The target is a DNA-binding Lrp family transcriptional regulator.

Target sequence: MKTLIVQIKCQLGEAYNVAAYIIDKVIPCHIYSISGHYDLLAIINLDDEIDPGVFVNTQLHKVPGIAETSTMIAFNAFTP

Starting minibinder sequence: SLEEFVRAVREEVREVGEAIPEDKAVAERVAGMSDSPEVQSLLGDFYQSVGDFHEFSGRLSADPTYRNTTLAQVAVGQLRNAAAALRAYEAS

The two are predicted to dock like this:
């Protein structure tokens, strides 16, 4: 299981439409409104066989109302 | 679980909703400080976010699905951001 942390910049007025579209049509995930340049933060869990770059380019960038994304891959957490 | 997510967001909705009268008082003070395009944008964003908050918190109250909980959580964040921007302007 890979975890993607995706910051999403939405076209003006599109944040709720983008959030709804992602959870309805792309993948169930946690989505937050954030401050700064980006509008939304999505925390997406992908099966290990799914390439994150392919997912972002083929599934996420198709969402109407997204202006840009910035994706980080979260690897295993450090544990004491 | 969905139940834990709904409960957490309902608590945030309650907290943010209780703060709205104070947030509106800040908005009125900021409106009295300037007629600039910056202030008009801050006020527009704030009142839009209050309207959205009531819409999406109402949907969550009526039907606590994952979708409605997510949208209410987004609305909470938008209102918090807009209120914080008003306070930052007032303090500047």
């Amino acid at each position: 299981m890979k975890t993607l942390i995706v910051q999403i910049k939405c076209q003006l007025g599109e944040a709720y439409n983008v959030a709804a579209y992602i959870i309805d049509k792309v993948i169930p995930c946690h989505i937050y409104s954030i401050s700064g340049h980006y509008d939304l933060l999505a925390i997406i869990n992908l099966d290990d066989e799914i390439d994150p770059g392919v997912f972002v380019n083929t599934q996420l960038h198709k969402v109407p109302g997204i202006a840009e994304t910035s994706t980080m891959i979260a690897f295993n957490a450090f544990t004491p | 679980s969905l139940e834990e997510f709904v409960r957490a967001v309902r608590e945030e909705v309650r907290e943010v909703g209780e703060a709205i009268p104070e947030d509106k008082a800040v908005a009125e003070r900021v409106a009295g400080m300037s007629d600039s395009p910056e202030v008009q944008s801050l006020l527009g964003d704030f009142y839009q976010s209050v309207g959205d908050f009531h819409e999406f918190s109402g949907r969550l109250s009526a039907d606590p699905t994952y979708r409605n909980t997510t949208l209410a959580q987004v609305a909470v964040g938008q209102l918090r951001n807009a209120a914080a921007a008003l306070r930052a302007y007032e303090a500047s």

All structures and binding changes described here are computational predictions, and none is a laboratory measurement.

## Design 1: R67I

Carrying R67I, the binder is predicted to form a weaker interaction with the target than the starting design does. Binder Arg67, on helix 3, lies against target Ile23 and forms a salt bridge with target Asp24. Isoleucine could suit the nonpolar neighbor but cannot pair with the carboxylate, so the lost charge is a plausible cause, although the variant cannot be placed reliably on the target. The starting design remains the running best.

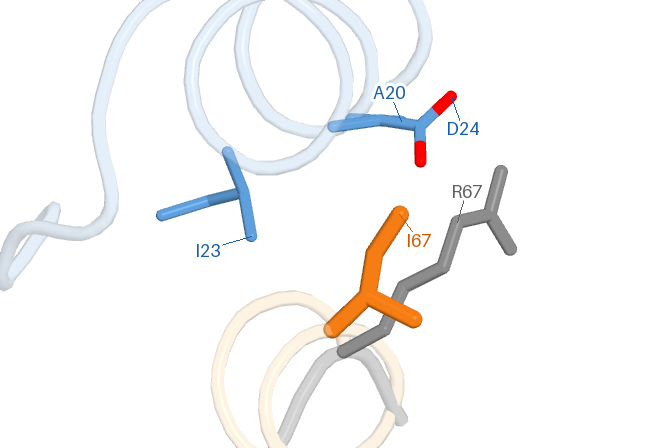
R67I beside target Ala20, Ile23 and Asp24, with the old side chain in gray, the new one in orange and target residues in blue. Here and below, any dashes link polar atoms that lie close in one sampled model; a bond that most other predictions lack is treated as absent in the text.

## Design 2: Y66F and R67Y

Y66F with R67Y is expected to weaken binding greatly. In the running best, binder Tyr66 on helix 3 hydrogen bonds to the backbone of target Cys29. Phenylalanine lacks the hydroxyl for this bond, and tyrosine at binder position 67 lacks the charge for the salt bridge. Either loss may contribute, but the modeled arrangement is too uncertain to show new contacts. Neither substitution is kept.

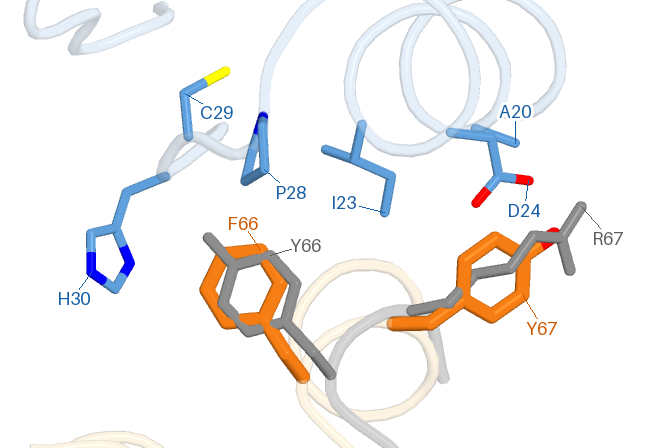
Y66F and R67Y near target Ile23, Asp24, Pro28, Cys29 and His30.

## Design 3: F56I

What F56I produces is tighter predicted binding to the target. Binder position 56, on helix 2, contacts target Tyr16 with either side chain. Elsewhere, binder Tyr66 gains packing and a hydrogen bond with target His30, and binder Leu71 reaches target Ala19, while binder Val74 loses contact with target Tyr16. The smaller, branched isoleucine may let the helices settle more favorably against the target. This design becomes the running best.

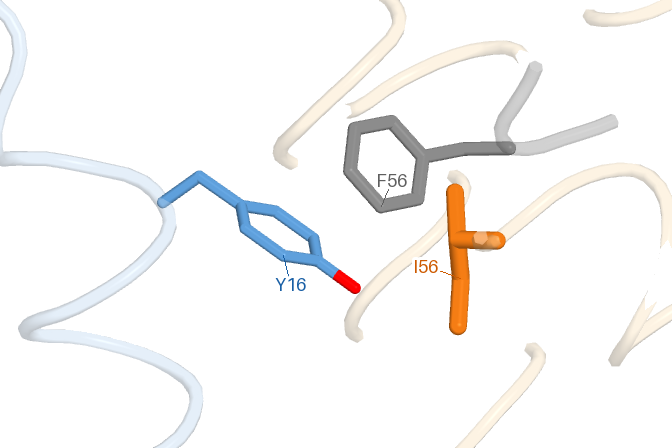
F56I next to target Tyr16.

## Design 4: Q48N and R67N

Q48N and R67N, when placed in the running best, shift predicted binding very unfavorably. Binder Gln48, on helix 2, only grazes target Gly13, whereas binder Arg67 contacts target Ile23 and pairs with target Asp24. A short, neutral asparagine cannot replace that salt bridge, which seems the likelier cost, though the substitutions are not separated and the variant has no dependable bound structure. Both are discarded.

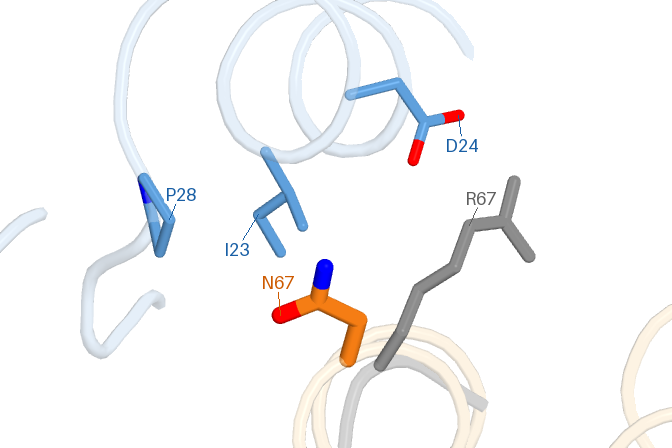
R67N with target Ile23, Asp24 and Pro28.

## Design 5: D52L and R67M

Modeling suggests that, with D52L and R67M, the binder loses much of its affinity for the target. Binder Asp52, on helix 2, rests against target Tyr16, and leucine puts a nonpolar branch in place of its carboxylate. Methionine preserves much of the reach of binder Arg67 but not its charge, which may mean that length alone is insufficient opposite target Asp24. The new contacts cannot be assigned, and the running best is unchanged.

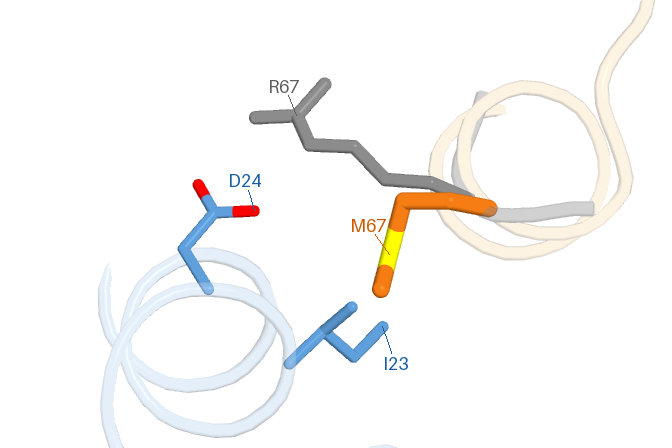
R67M near target Ile23 and Asp24, with the variant superimposed on the earlier design's pose.

## Design 6: S41Q and L71Y

Carrying S41Q and L71Y, the binder forms a far weaker modeled interaction than the running best. Binder Ser41, on helix 2, makes only marginal contact with target Leu12. By contrast, binder Leu71 on helix 3 nestles among Tyr16, Ala19, Ala20 and Ile23 of a target helix. Tyrosine is probably too bulky for this nonpolar patch, although no reliable complex is available to confirm a clash. The pair is not carried forward.

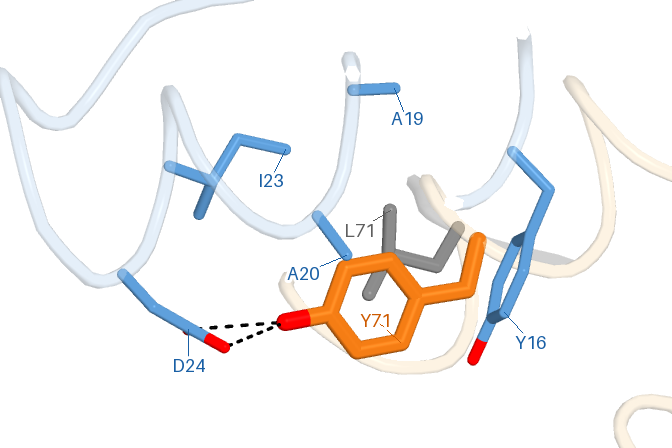
L71Y among target Tyr16, Ala19, Ala20, Ile23 and Asp24.

## Design 7: D52V and L71F

D52V together with L71F is expected to weaken binding sharply. Valine removes the binder carboxylate beside target Tyr16, and phenylalanine again sets a ring where binder Leu71 meets the target helix. Because this ring has no hydroxyl, size or shape would explain both aromatic variants better than polarity does. That inference is tentative, since each carries a second substitution and neither docks convincingly. The running best stands.

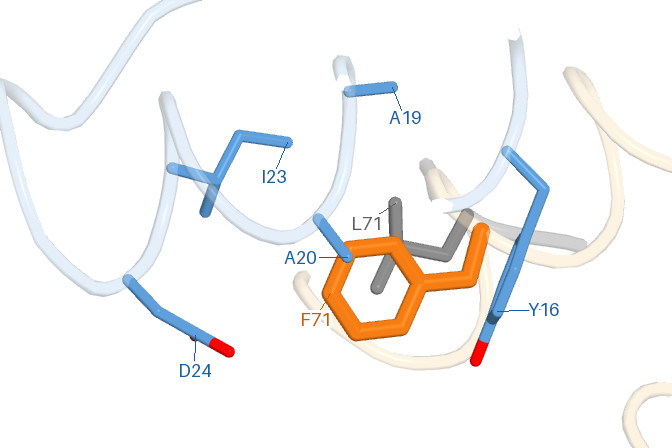
L71F facing target Tyr16, Ala19, Ala20, Ile23 and Asp24.

## Design 8: Y66W and Q73N

What Y66W and Q73N produce together is tighter computed binding. Binder Trp66 gives up the tyrosine's hydrogen bond to target His30 but lies against both Cys29 and His30 of the target. Binder position 73, also on helix 3, remains peripheral, brushing target Ile31 and Tyr32 before the change and Tyr32 and Ser33 after it. Broader packing by the indole is a reasonable explanation, though its effect is not isolated. Both substitutions enter the running best.

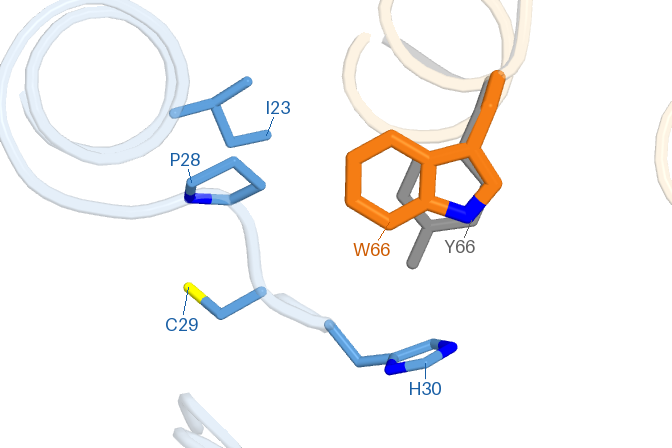
Y66W alongside target Ile23, Pro28, Cys29 and His30.

## Design 9: D52A

D52A, when placed in the running best, shifts predicted binding unfavorably. Binder Ala52 still touches target Tyr16, as aspartate does, but binder Gln78 on helix 3 changes partners. It loses contact with target Ala15 and its hydrogen bonds to target Ser33 and the Asp39 backbone, bonding instead to the backbone of target Tyr16. Aspartate may therefore help indirectly to keep this polar network aligned, and it is retained.

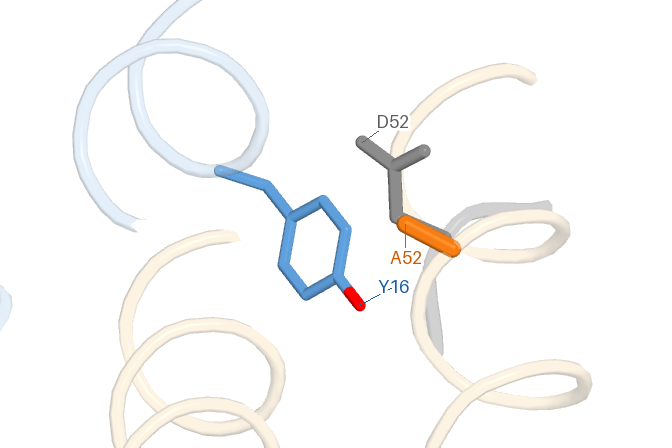
D52A beside target Tyr16.

## Design 10: D52M and R67H

Modeling suggests that, upon D52M and R67H, the binder's affinity falls steeply. Methionine replaces the short acidic side chain next to target Tyr16. Histidine, shorter than arginine and mostly uncharged at neutral pH, is poorly suited to a salt bridge with target Asp24. Both positions have already been sensitive to single substitutions, so both may contribute, but the variant's placement is unresolved. Neither change is adopted.

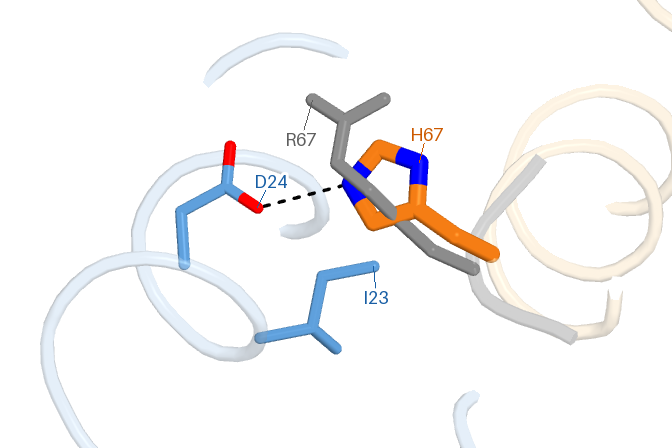
R67H opposite target Ile23 and Asp24.

## Design 11: Q48Y and A75M

Carrying Q48Y and A75M, the binder is predicted to interact with the target more strongly than the running best does. Binder Tyr48 covers Leu12 and Gly13 of a target loop, where glutamine reaches only the glycine. On helix 3, binder Met75 offers target Tyr16 a longer nonpolar side chain than alanine. Binder Gln78 also gains packing against target Ser33, while binder Val74 leaves target Ala19. Either larger residue may bury additional surface, and the pair joins the running best.

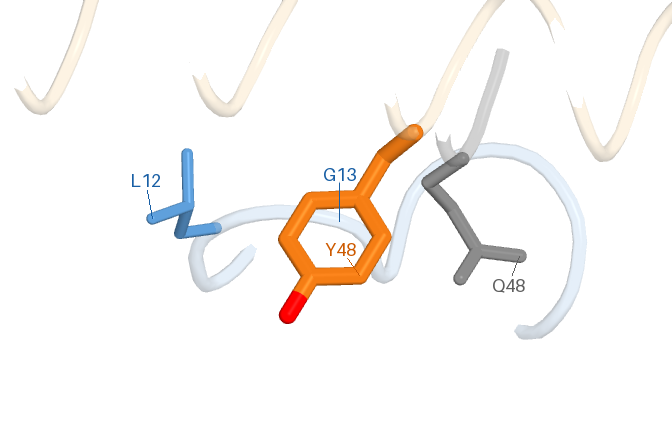
Q48Y at target Leu12 and Gly13.

## Design 12: L71H and Q78F

L71H with Q78F is expected to weaken binding severely. In the running best, binder Gln78 touches target Ala15 and hydrogen bonds to target Ser33 and the Asp39 backbone. Phenylalanine cannot reproduce the side-chain hydrogen bonds, while histidine brings a polar ring to the nonpolar site of binder Leu71. Either mismatch could account for the result, and the bound geometry is too doubtful to distinguish them. Both substitutions are dropped.

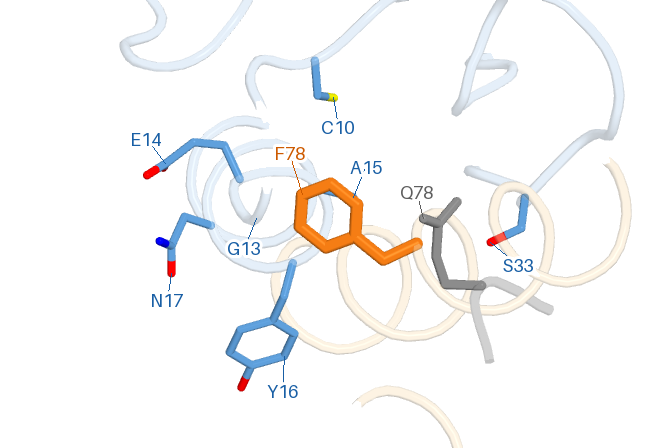
Q78F near target Gly13, Ala15, Tyr16 and Ser33, with the variant overlaid on the earlier design's pose.

## Design 13: E55D

What E55D produces is essentially unaltered predicted binding. Binder Glu55, on helix 2, scarcely reaches target Tyr16, whereas the shorter aspartate forms a hydrogen bond with it. The added bond brings no evident benefit, perhaps because it only replaces bonds that both groups would otherwise make with water. The running best keeps glutamate.

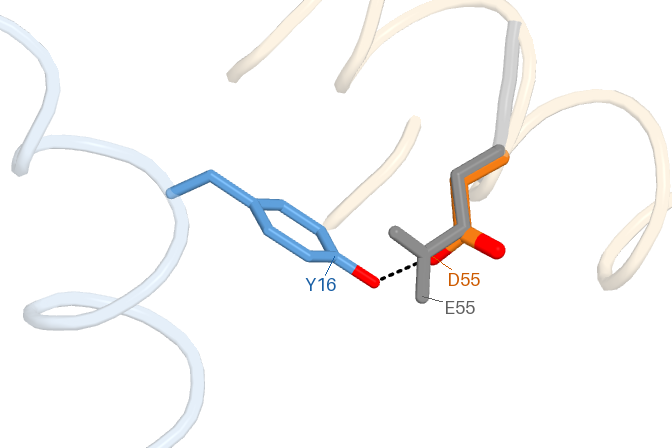
E55D adjacent to target Tyr16.

## Design 14: R67H and N81L

R67H and N81L, when introduced into the running best, shift modeled binding far toward weaker association. Binder His67 contacts target Ile23 and Asp24, but the salt bridge is gone. On helix 3, binder Leu81 spreads over target Ser33, Ile34 and Ser35, but lacks the asparagine's hydrogen bond to the target Ile34 backbone. Binder Trp66 and Val74 also gain contact with target Ile23 and Ala19, respectively. The extra packing apparently cannot offset the lost polar interactions, and the pair is set aside.

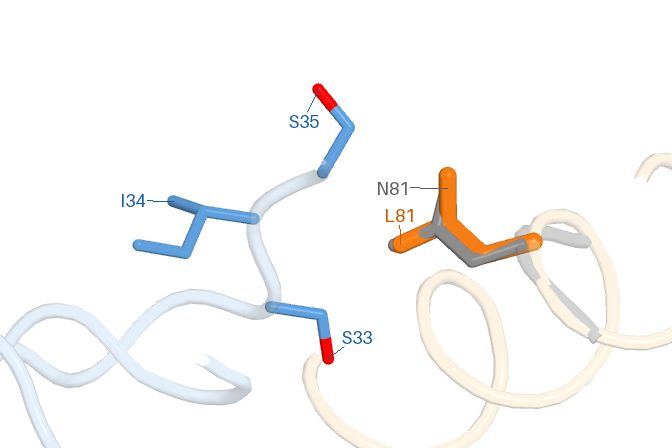
N81L along target Ser33, Ile34 and Ser35.

## Design 15: Y48Q and I56F

Modeling suggests that, with Y48Q and I56F restoring two starting residues, the binder loses a great deal of affinity. Binder Gln48 has no persistent contact in place of the tyrosine's with target Leu12 and Gly13, while binder Phe56 still meets target Tyr16. Binder Asp45 loses target Leu12, and binder Leu71 loses target Ala19 and Ile23. Binder Phe5 and Trp66 pick up target His30, and the tryptophan bonds to the target Cys29 backbone. This pattern suggests a shift that sacrifices central packing. Neither reversion is kept.

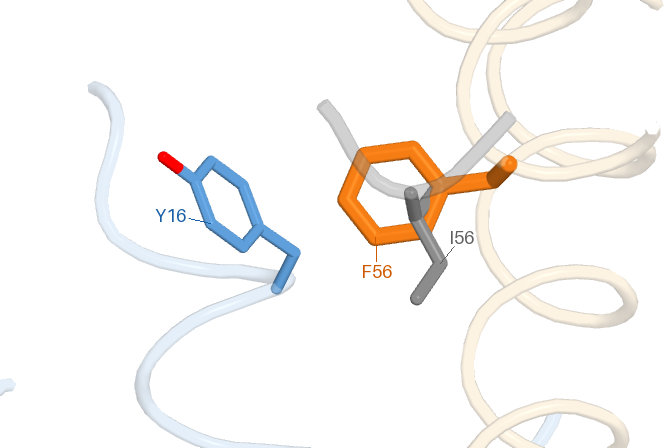
I56F against target Tyr16.

## Design 16: W66V and G77S

Carrying W66V and G77S, the binder forms a much weaker predicted interaction than the running best. Binder Trp66 rests on target Pro28 and Cys29, whereas the small valine makes no consistent contact. Binder position 77, on helix 3, only skims target Ser33 as glycine or serine. Binder Asn81 gains a hydrogen bond to that target serine and binder Val74 loses one, while binder Asp45 and Gln78 separate from target Leu12 and Ala15, respectively. Removing the indole plausibly loosens the interface, though G77S may contribute. The running best is retained.

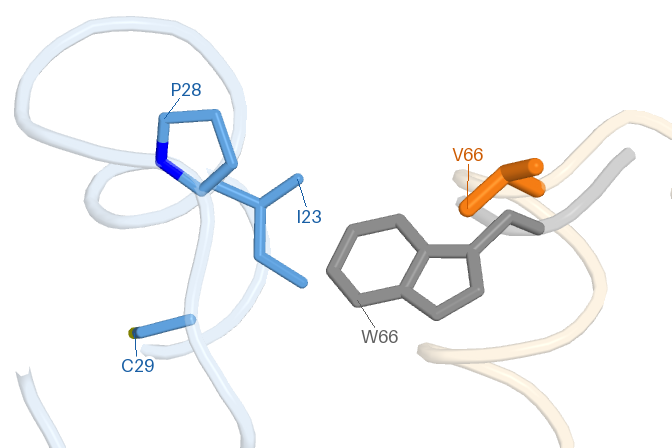
W66V near target Ile23, Pro28 and Cys29.

## Final design and target preferences

Design 11 is the best overall. It carries Q48Y, F56I, Y66W, Q73N and A75M, and is predicted to bind far better than the starting design, with a confidently modeled interface.

Final sequence: SLEEFVRAVREEVREVGEAIPEDKAVAERVAGMSDSPEVQSLLGDFYYSVGDFHEISGRLSADPTWRNTTLANVMVGQLRNAAAALRAYEAS

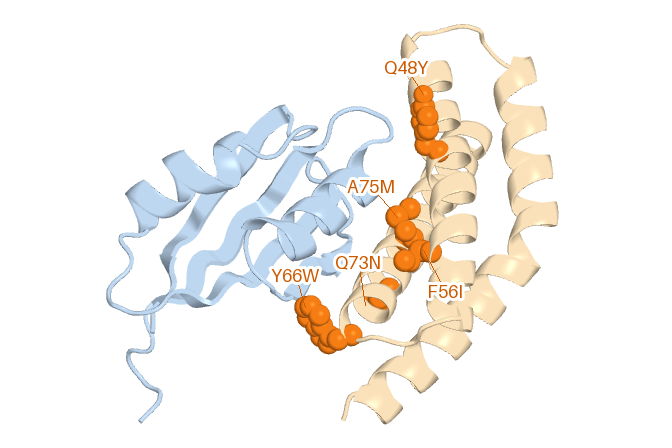
The whole final complex, with the target in pale blue, the binder in pale orange and side chains that differ from the start as orange spheres.

The predictions favor a binder that fits aliphatic side chains against the target helix. Binder Leu71 occupies the patch formed by target Tyr16, Ala19, Ala20 and Ile23, while binder Ile56 and Met75, together with the acidic Asp52, surround target Tyr16. Aromatic residues appear better suited to the target loops, with binder Tyr48 over target Leu12 and Gly13, and binder Trp66 over target Pro28 and Cys29. The favored polar anchors are binder Arg67 for target Asp24, binder Gln78 for target Ser33 and the Asp39 backbone, and binder Asn81 for the target Ile34 backbone.

On the binder, single substitutions argue against isoleucine at 67, alanine at 52 and phenylalanine at 56. Paired substitutions, less conclusively, disfavor other replacements for Arg67 or Asp52, rings at 71, a small side chain at 66, and nonpolar residues at 78 or 81. Overall, the predictions favor added packing where it preserves the salt bridge, the amide hydrogen bonds and the fit of the central leucine.